# Editing an antibody against a DUF5348 protein

Target, a DUF5348 domain-containing protein from Paenibacillaceae: MLLLKLLSEPAHFKQAYEERWLIAVYKDSCLVEDGYPIEMFNSNTVKIAGTYYFVEECKFEGRLVIRQTSHSTIAQKTLA

Starting Fv, with heavy (HC) and light (LC) chains each numbered sequentially: VH: QITLKESGPTLVKPTQTLTLTCTVSGFSLTSSLIHWIRQPPGKALEWLGVILLSGKTDYNAAFMSRLTITKDNSKNQVVLTMNNMDPVDTATYYCARNQSPPPALYYWGQGTLVTVSS VL: DIQMTQSPSSLSASVGDRVTITCKASQDILGNLAWYQQKPGKAPKLLIYDASDRATGVPDRFSGSGYGTDFTFTISSLQPEDIATYFCQQHDTNPYTFGQGTKLEIK

Predicted starting complex, target first:
């Protein structure tokens, strides 16, 4: 199962941070970061995989992957 | 070498407008945020505002009615303007660079003391 | 505004002592906290950012910890050159407020 969301306001970043969404970062329409959760954020910056990105110049797409198996449901969640 | 330097008048009369210029070197204003902070003598630091990459500004609400921050990327200058100065505005004024990474203020100017009195 | 409350406001310690300063935010700021050292007549110097990360060139006797609202700054073994005022600052939400400072003196 895959959920996709464009992160465009503070509540979106907070949700993605708390729920450990994996983030794709685009700068000038180029993918510059993909596949890591938010480590830290404020109103102007987002830290992902040790790198700070300016909210003003990047687009952020969050995704949440829920893994299921035929024998049991395994909730895959990365805790900070 | 990254440097920031504040310049402008050091003595201002009450009701006058303060204009300070932060001249930067060693980095581009198109890729850095610049903050203004002040410190009254013997007191805590007060955050005034930041100018963002686009030139948009984010001001401390306590000062926003009389504070303007502008920049000229080609001149490497950030300008603080504060109207209607009062003796309580006597302070050392700093410009500082929000670095990438991290968001904290790693590079500060030396500061300039502005005295507001008759 | 997020209020940053430092404790203590002043403190006197001997060379070699472990020094601890606390900073409390009036609301959750995650790890968006920095610590600065300021000597008389000088601009503040960044020591710690993101609550626990040392700035480049800062000696490892300086450390920070905490998350949410309660933060601690520690000097593991006080040196004579550490005489200064120390400030916390939150970098979560406008206005990016500073603590009132802790003046550290050597006995």
């Amino acid at each position: 199962m895959l959920l996709l969301k464009l992160l465009s306001e503070p509540a979106h970043f907070k949700q993605a941070y708390e729920e450990r969404w994996l983030i794709a970062v685009y700068k000038d329409s180029c993918l510059v970061e993909d596949g890591y959760p938010i480590e830290m954020f404020n109103s102007n910056t987002v830290k992902i995989a040790g790198t700070y990105y300016f909210v003003e110049e990047c687009k952020f797409e969050g995704r949440l992957v829920i893994r299921q198996t035929s024998h049991s449901t395994i909730a895959q969640k990365t805790l900070a | 070498q990254i440097t920031l330097k504040e310049s402008g008048p050091t003595l201002v009369k009450p009701t006058q407008t303060l204009t300070l210029t932060c001249t930067v070197s060693g980095f581009s204003l198109t890729s850095s945020l610049i903050h203004w902070i002040r410190q009254p003598p013997g007191k805590a630091l007060e955050w005034l505002g930041v100018i963002l990459l686009s030139g948009k500004t984010d001001y401390n609400a306590a000062f926003m009615s009389r504070l303007t921050i502008t920049k000229d990327n080609s001149k490497n200058q950030v300008v603080l303007t504060m109207n209607n100065m009062d003796p309580v505005d006597t302070a050392t004024y700093y410009c500082a660079r929000n670095q990438s990474p991290p968001p904290a203020l790693y590079y500060w100017g030396q500061g300039t003391l502005v005295t507001v009195s008759s | 505004d997020i209020q940053m409350t430092q404790s203590p406001s002043s403190l006197s310690a001997s060379v070699g002592d472990r020094v601890t300063i606390t900073c409390k935010a009036s609301q959750d700021i995650l790890g968006n906290l920095a610590w600065y050292q300021q000597k008389p007549g000088k601009a503040p110097k960044l020591l710690i950012y993101d609550a626990s990360d040392r700035a480049t060139g800062v000696p490892d006797r300086f450390s920070g910890s905490g998350y949410g609202t309660d933060f601690t700054f520690t000097i593991s073994s006080l040196q004579p050159e550490d005489i200064a005022t120390y400030f916390c600052q939150q970098h979560d939400t406008n206005p990016y407020t500073f603590g009132q400072g802790t003046k550290l003196e050597i006995k």

All structures and binding changes here are computed predictions, not measurements.

## LC His91Tyr

Problem: LC His91 hydrogen-bonds through its backbone to target Asn42. Say we put tyrosine here: gain, loss, or no real change in predicted binding?

Solution: Gain, and this variant becomes the incumbent, the best design so far. Tyrosine makes the same backbone bond, so the contacts do not explain the improvement.

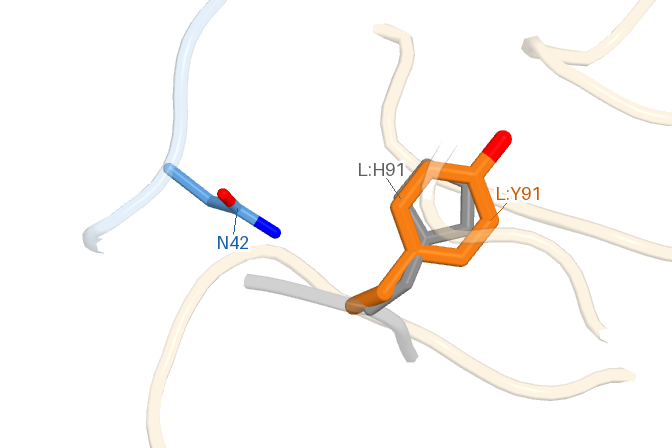
LC His91Tyr beside target Asn42, with the old side chain gray, the new one orange and target residues blue. Here and below, any dashes link polar atoms that lie close in one sampled model; a bond that most other predictions lack is treated as absent in the text.

## LC Tyr96His

Problem: LC Tyr96 hydrogen-bonds to target Ser43. Is the histidine variant predicted to bind more tightly or loosely than the incumbent?

Solution: Neither, so the incumbent stays. Histidine only grazes target Ser43 and Asn44, and LC Tyr91 loses its bond. New hydrogen bonds, from LC Asn32 to target Asn42 and LC Asp92 to target Ser43, may compensate.

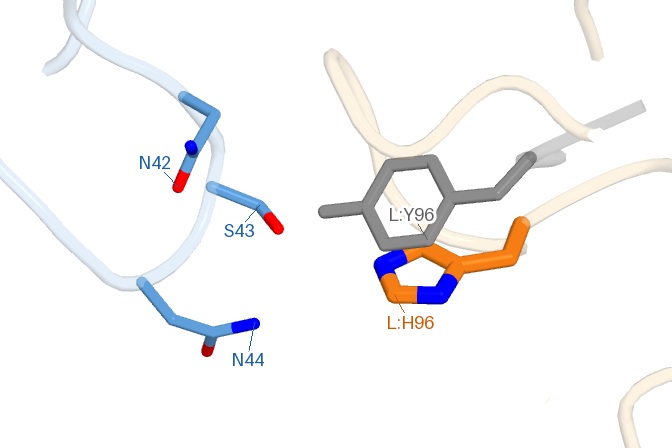
LC Tyr96His with target Asn42, Ser43 and Asn44.

## HC Leu53Tyr

Problem: HC Leu53, in CDR-H2, rests against target Phe54, Glu56 and Glu57, with a backbone hydrogen bond to Glu56. How would tyrosine change the modelled interaction?

Solution: It would weaken it greatly. No reliable pose emerges, though the larger, rigid ring may simply fit poorly.

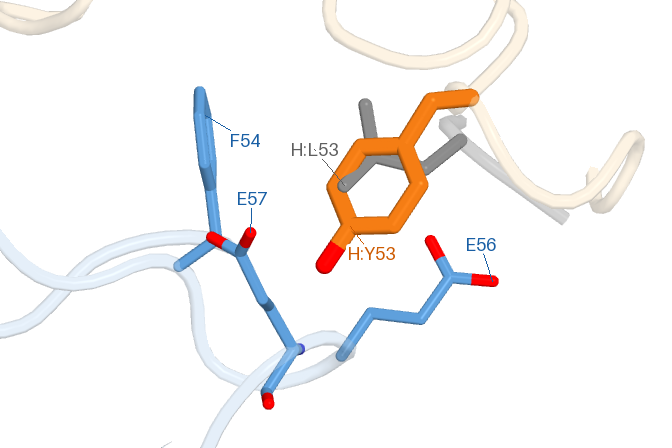
HC Leu53Tyr with target Phe54, Glu56 and Glu57.

## HC Leu53Glu

Problem: In the model, does replacing that same leucine with glutamate tighten or loosen the complex?

Solution: It loosens it sharply, again leaving the pose uncertain. Repulsion from target Glu56 and Glu57 is a plausible cause.

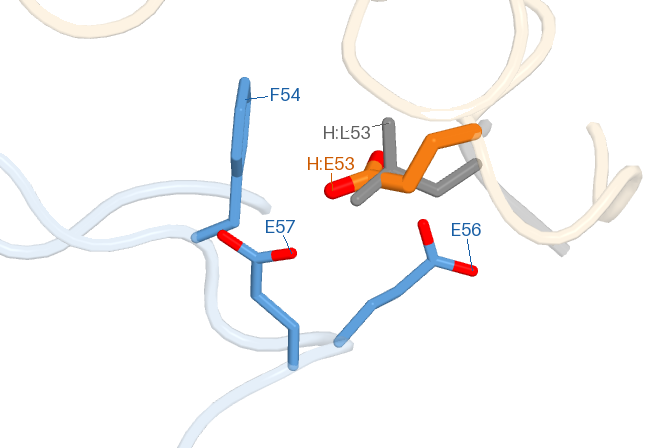
HC Leu53Glu, laid onto the incumbent's pose, with target Phe54, Glu56 and Glu57.

## HC Leu33Tyr and HC Leu53Lys

Problem: HC Leu33 lies against target Asn44 and Phe54, and HC Leu53 against target Phe54, Glu56 and Glu57. With tyrosine and lysine respectively, should we expect a gain, a loss or no change?

Solution: A predicted loss. Tyrosine keeps both partners, while lysine forms a salt bridge with target Glu57 but gives up the other two. HC Pro102 also leaves target Tyr52. This variant cannot apportion the blame.

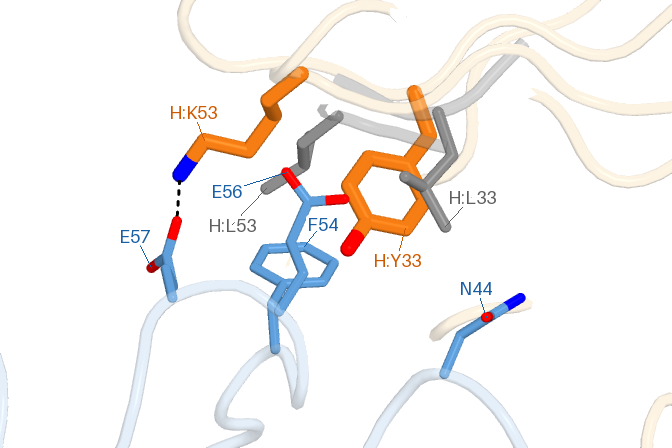
HC Leu33Tyr and HC Leu53Lys with target Asn44, Phe54, Glu56 and Glu57.

## HC Ser31Met and LC Tyr91Ser

Problem: HC Ser31 just brushes target Phe54, and the LC Tyr91 backbone bonds to target Asn42. Is this double variant a tighter or looser binder in the model?

Solution: Looser, although the contacts at both positions are unchanged. Losing the previously helpful tyrosine may be responsible, but neither edit is isolated.

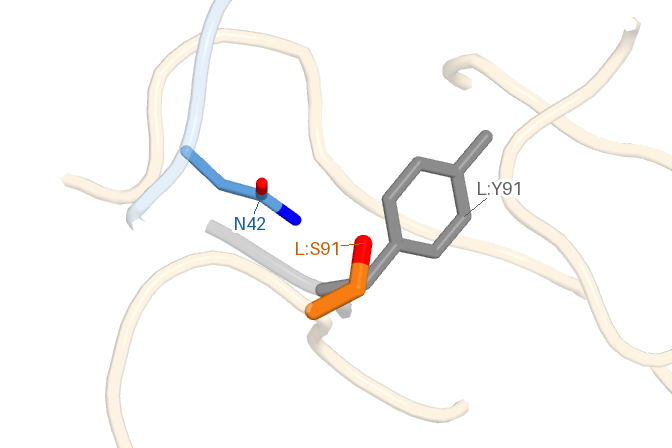
LC Tyr91Ser with target Asn42.

## HC Ser31His

Problem: HC Ser31, in CDR-H1, scarcely reaches target Phe54. How would histidine change the predicted interaction?

Solution: It likely wouldn't, and the incumbent stays. Histidine only skims target Phe54 and Glu57, suggesting a peripheral position.

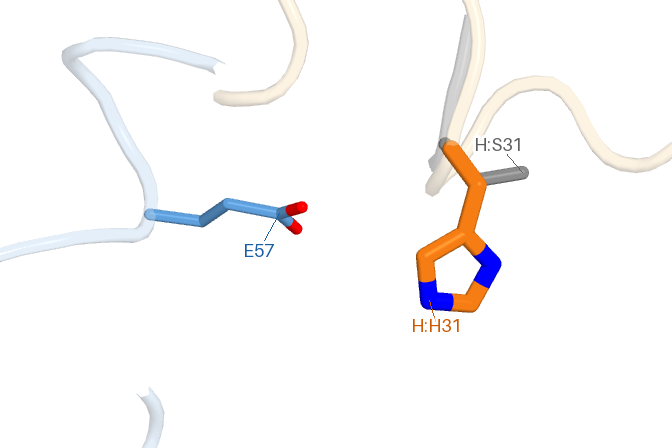
HC Ser31His with target Glu57.

## HC Leu53Lys

Problem: HC Leu53 contacts target Phe54 and the acidic Glu56 and Glu57. Does lysine alone tighten or loosen the modelled complex?

Solution: It loosens it. Lysine keeps the backbone bond and adds a salt bridge to target Glu57, but no longer packs against target Glu56. The charge pair probably cannot repay the lost fit and the cost of shedding water.

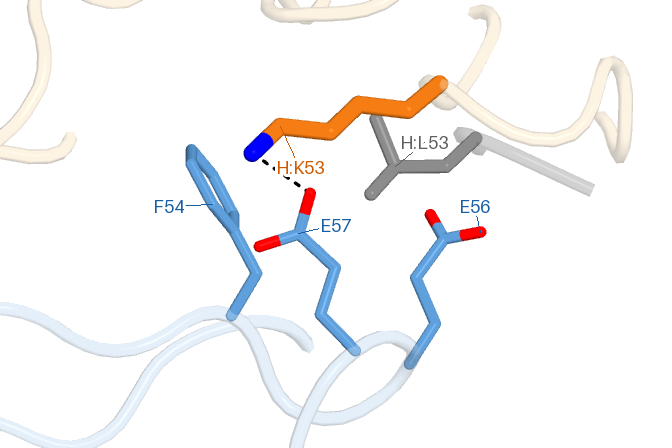
HC Leu53Lys with target Phe54, Glu56 and Glu57.

## LC Tyr91Phe

Problem: LC Tyr91, in CDR-L3, bonds to target Asn42 through its backbone. Say we remove its hydroxyl: does predicted binding rise, fall or hold?

Solution: It falls, though the backbone bond survives. Tyrosine outranks both histidine and phenylalanine, suggesting that its ring hydroxyl matters, but no target contact shows why.

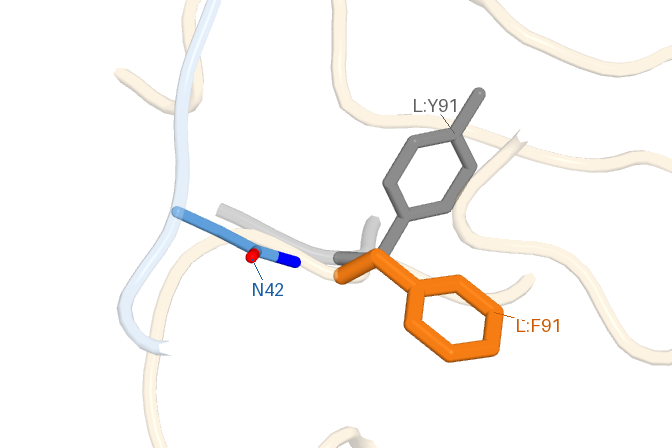
LC Tyr91Phe with target Asn42.

## HC Ser100Gly and LC Leu30Gln

Problem: HC Ser100 has no consistent target contact in the incumbent, while LC Leu30, in CDR-L1, sits against target Tyr17, Met40 and Phe41. Is the double variant expected to bind more tightly or loosely?

Solution: More tightly in the model, and both edits enter the incumbent. Glutamine keeps leucine's partners and adds a hydrogen bond to the target Phe41 backbone. Glycine lightly touches target Phe54, and LC Asn32 loses contact with target Met40. The new bond may help, but either edit could drive the gain.

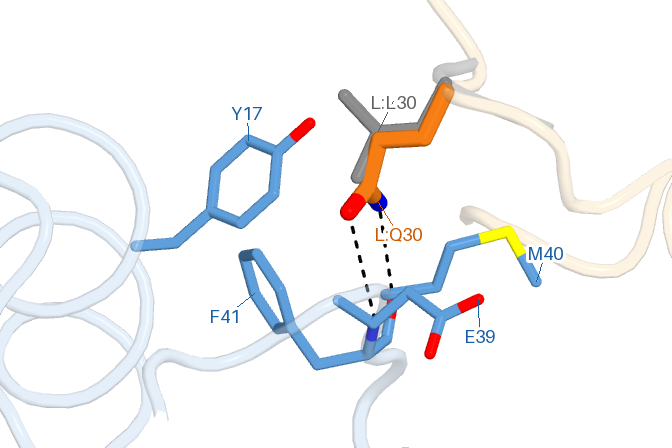
LC Leu30Gln with target Tyr17, Glu39, Met40 and Phe41.

## HC Leu53Val and LC Asp50Phe

Problem: HC Leu53 meets target Phe54, Glu56 and Glu57. LC Asp50, in CDR-L2, touches target Met40, hydrogen-bonds to target Tyr52 and forms a salt bridge with target Lys47. How would these edits change the modelled interaction?

Solution: They would weaken it severely, leaving no trustworthy pose. Phenylalanine cannot reproduce aspartate's polar bonds, and valine has less reach than leucine. Either or both may be responsible.

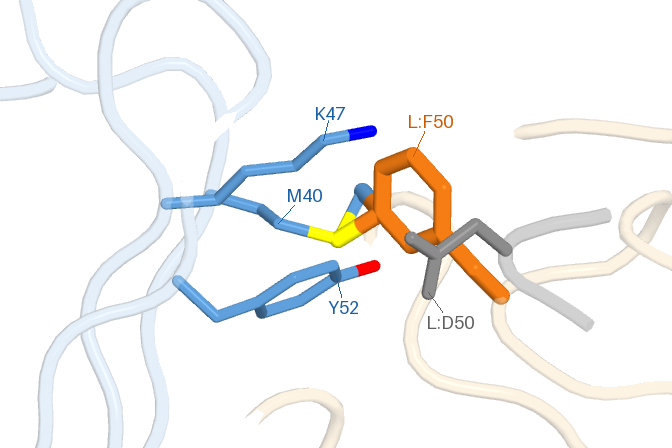
LC Asp50Phe with target Met40, Lys47 and Tyr52.

## HC Leu33Asn and LC Asn32Ser

Problem: HC Leu33 leans on target Phe54, and LC Asn32 hydrogen-bonds to the target Phe41 backbone. Do these edits tighten or loosen the computed complex?

Solution: They loosen it greatly. HC Asn33 still meets target Phe54, but LC Ser32 loses the bond and only grazes target Met40. LC Gln30 trades packing against target Phe41 for a bond to target Tyr17, and LC Tyr96 loses its bond to target Ser43. Disrupted hydrogen bonding and a less hydrophobic contact could both contribute.

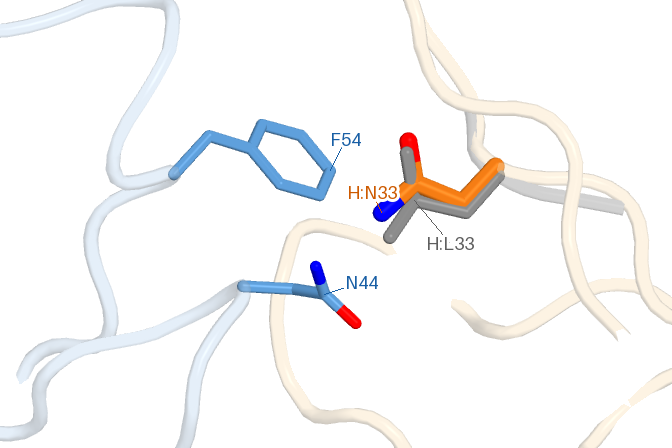
HC Leu33Asn with target Asn44 and Phe54.

## HC Pro102Met

Problem: HC Pro102, in CDR-H3, rests on target Tyr52. Say we introduce methionine: gain, loss, or no real change in predicted binding?

Solution: Gain, making this the incumbent. Methionine has the same partner. Its flexible, sulfur-containing side chain may fit the aromatic ring better, though the contacts do not establish this.

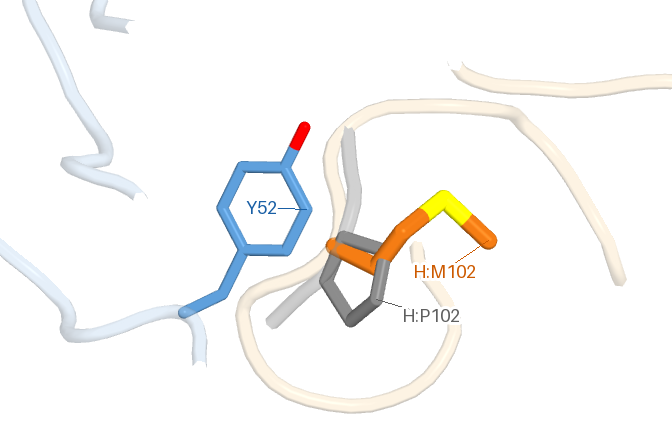
HC Pro102Met with target Tyr52.

## HC Gly100Leu

Problem: HC Gly100 makes only glancing contact with target Phe54. Relative to the incumbent, is the leucine variant a tighter or looser predicted binder?

Solution: Looser. Leucine does pack against target Phe54, but HC Pro101 loses contact with target Tyr53. The added bulk may shift the loop.

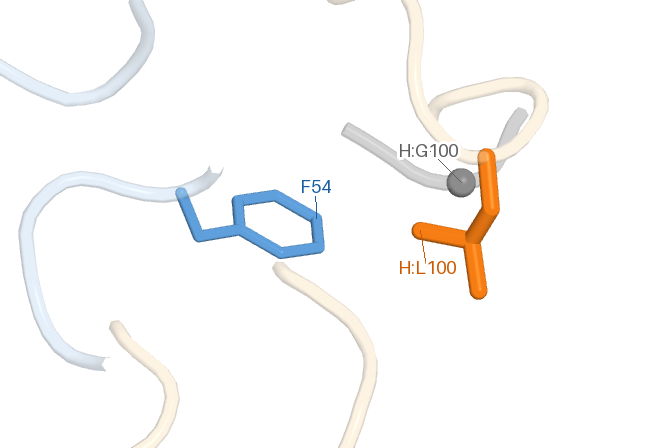
HC Gly100Leu with target Phe54.

## HC Leu53Lys in the updated incumbent

Problem: HC Leu53 still lies against target Phe54, Glu56 and Glu57. With CDR-H3 and CDR-L1 now edited, how would lysine change the modelled interaction?

Solution: It would weaken it. Lysine keeps its contacts with target Phe54 and Glu56 but exchanges packing against target Glu57 for a salt bridge. Target Asn44 gains contact with HC Leu33 and loses its bond to LC Tyr96. Nonpolar fit again seems to matter more than complementary charge.

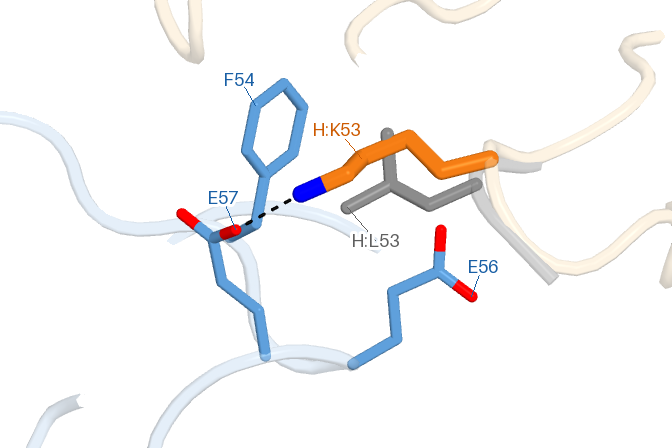
HC Leu53Lys beside target Phe54, Glu56 and Glu57.

## What this target wants from a binder

The top-ranked design carries HC Ser100Gly, HC Pro102Met, LC Leu30Gln and LC His91Tyr. It is predicted to bind far better than the start, with a confidently modelled interface.

Its sequence: VH: QITLKESGPTLVKPTQTLTLTCTVSGFSLTSSLIHWIRQPPGKALEWLGVILLSGKTDYNAAFMSRLTITKDNSKNQVVLTMNNMDPVDTATYYCARNQGPMPALYYWGQGTLVTVSS VL: DIQMTQSPSSLSASVGDRVTITCKASQDIQGNLAWYQQKPGKAPKLLIYDASDRATGVPDRFSGSGYGTDFTFTISSLQPEDIATYFCQQYDTNPYTFGQGTKLEIK

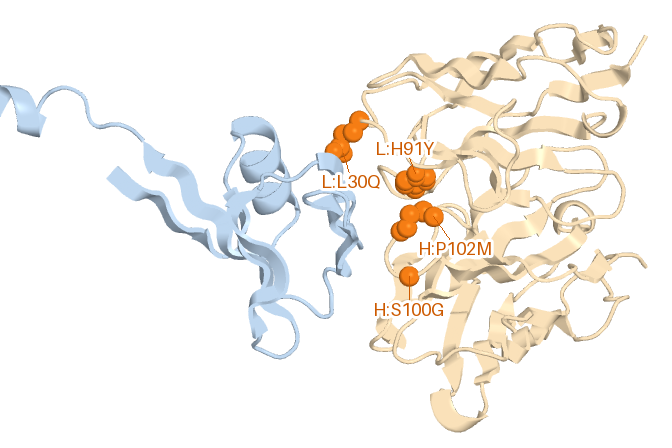
The final complex, with the target pale blue, the binder pale orange and side chains that differ from the start as orange spheres.

On the heavy chain, the predictions favor nonpolar side chains against the target's aromatic strand, Tyr52 to Phe54. HC Pro101, Met102 and Pro103 cover target Tyr52, while HC Leu33 and Leu53 meet target Phe54. HC Leu52 and Ser54 hold target Glu56 in the adjoining loop.

On the light chain, they favor polar partners: the amides of LC Gln30 and Asn32 for the target Phe41 backbone, and acidic LC Asp50 and Asp53 for target Lys47, though none of these is tested alone. Tyrosine is preferred at LC 91, whereas LC 96 tolerates histidine, as does the peripheral HC 31.

They disfavor lysine, glutamate or tyrosine at HC 53, leucine's bulk at HC 100 and phenylalanine at LC 91. Paired edits also counsel caution in replacing HC Leu33, LC Asn32 or LC Asp50. An added salt bridge or packing contact does not by itself improve predicted binding, so check what it displaces.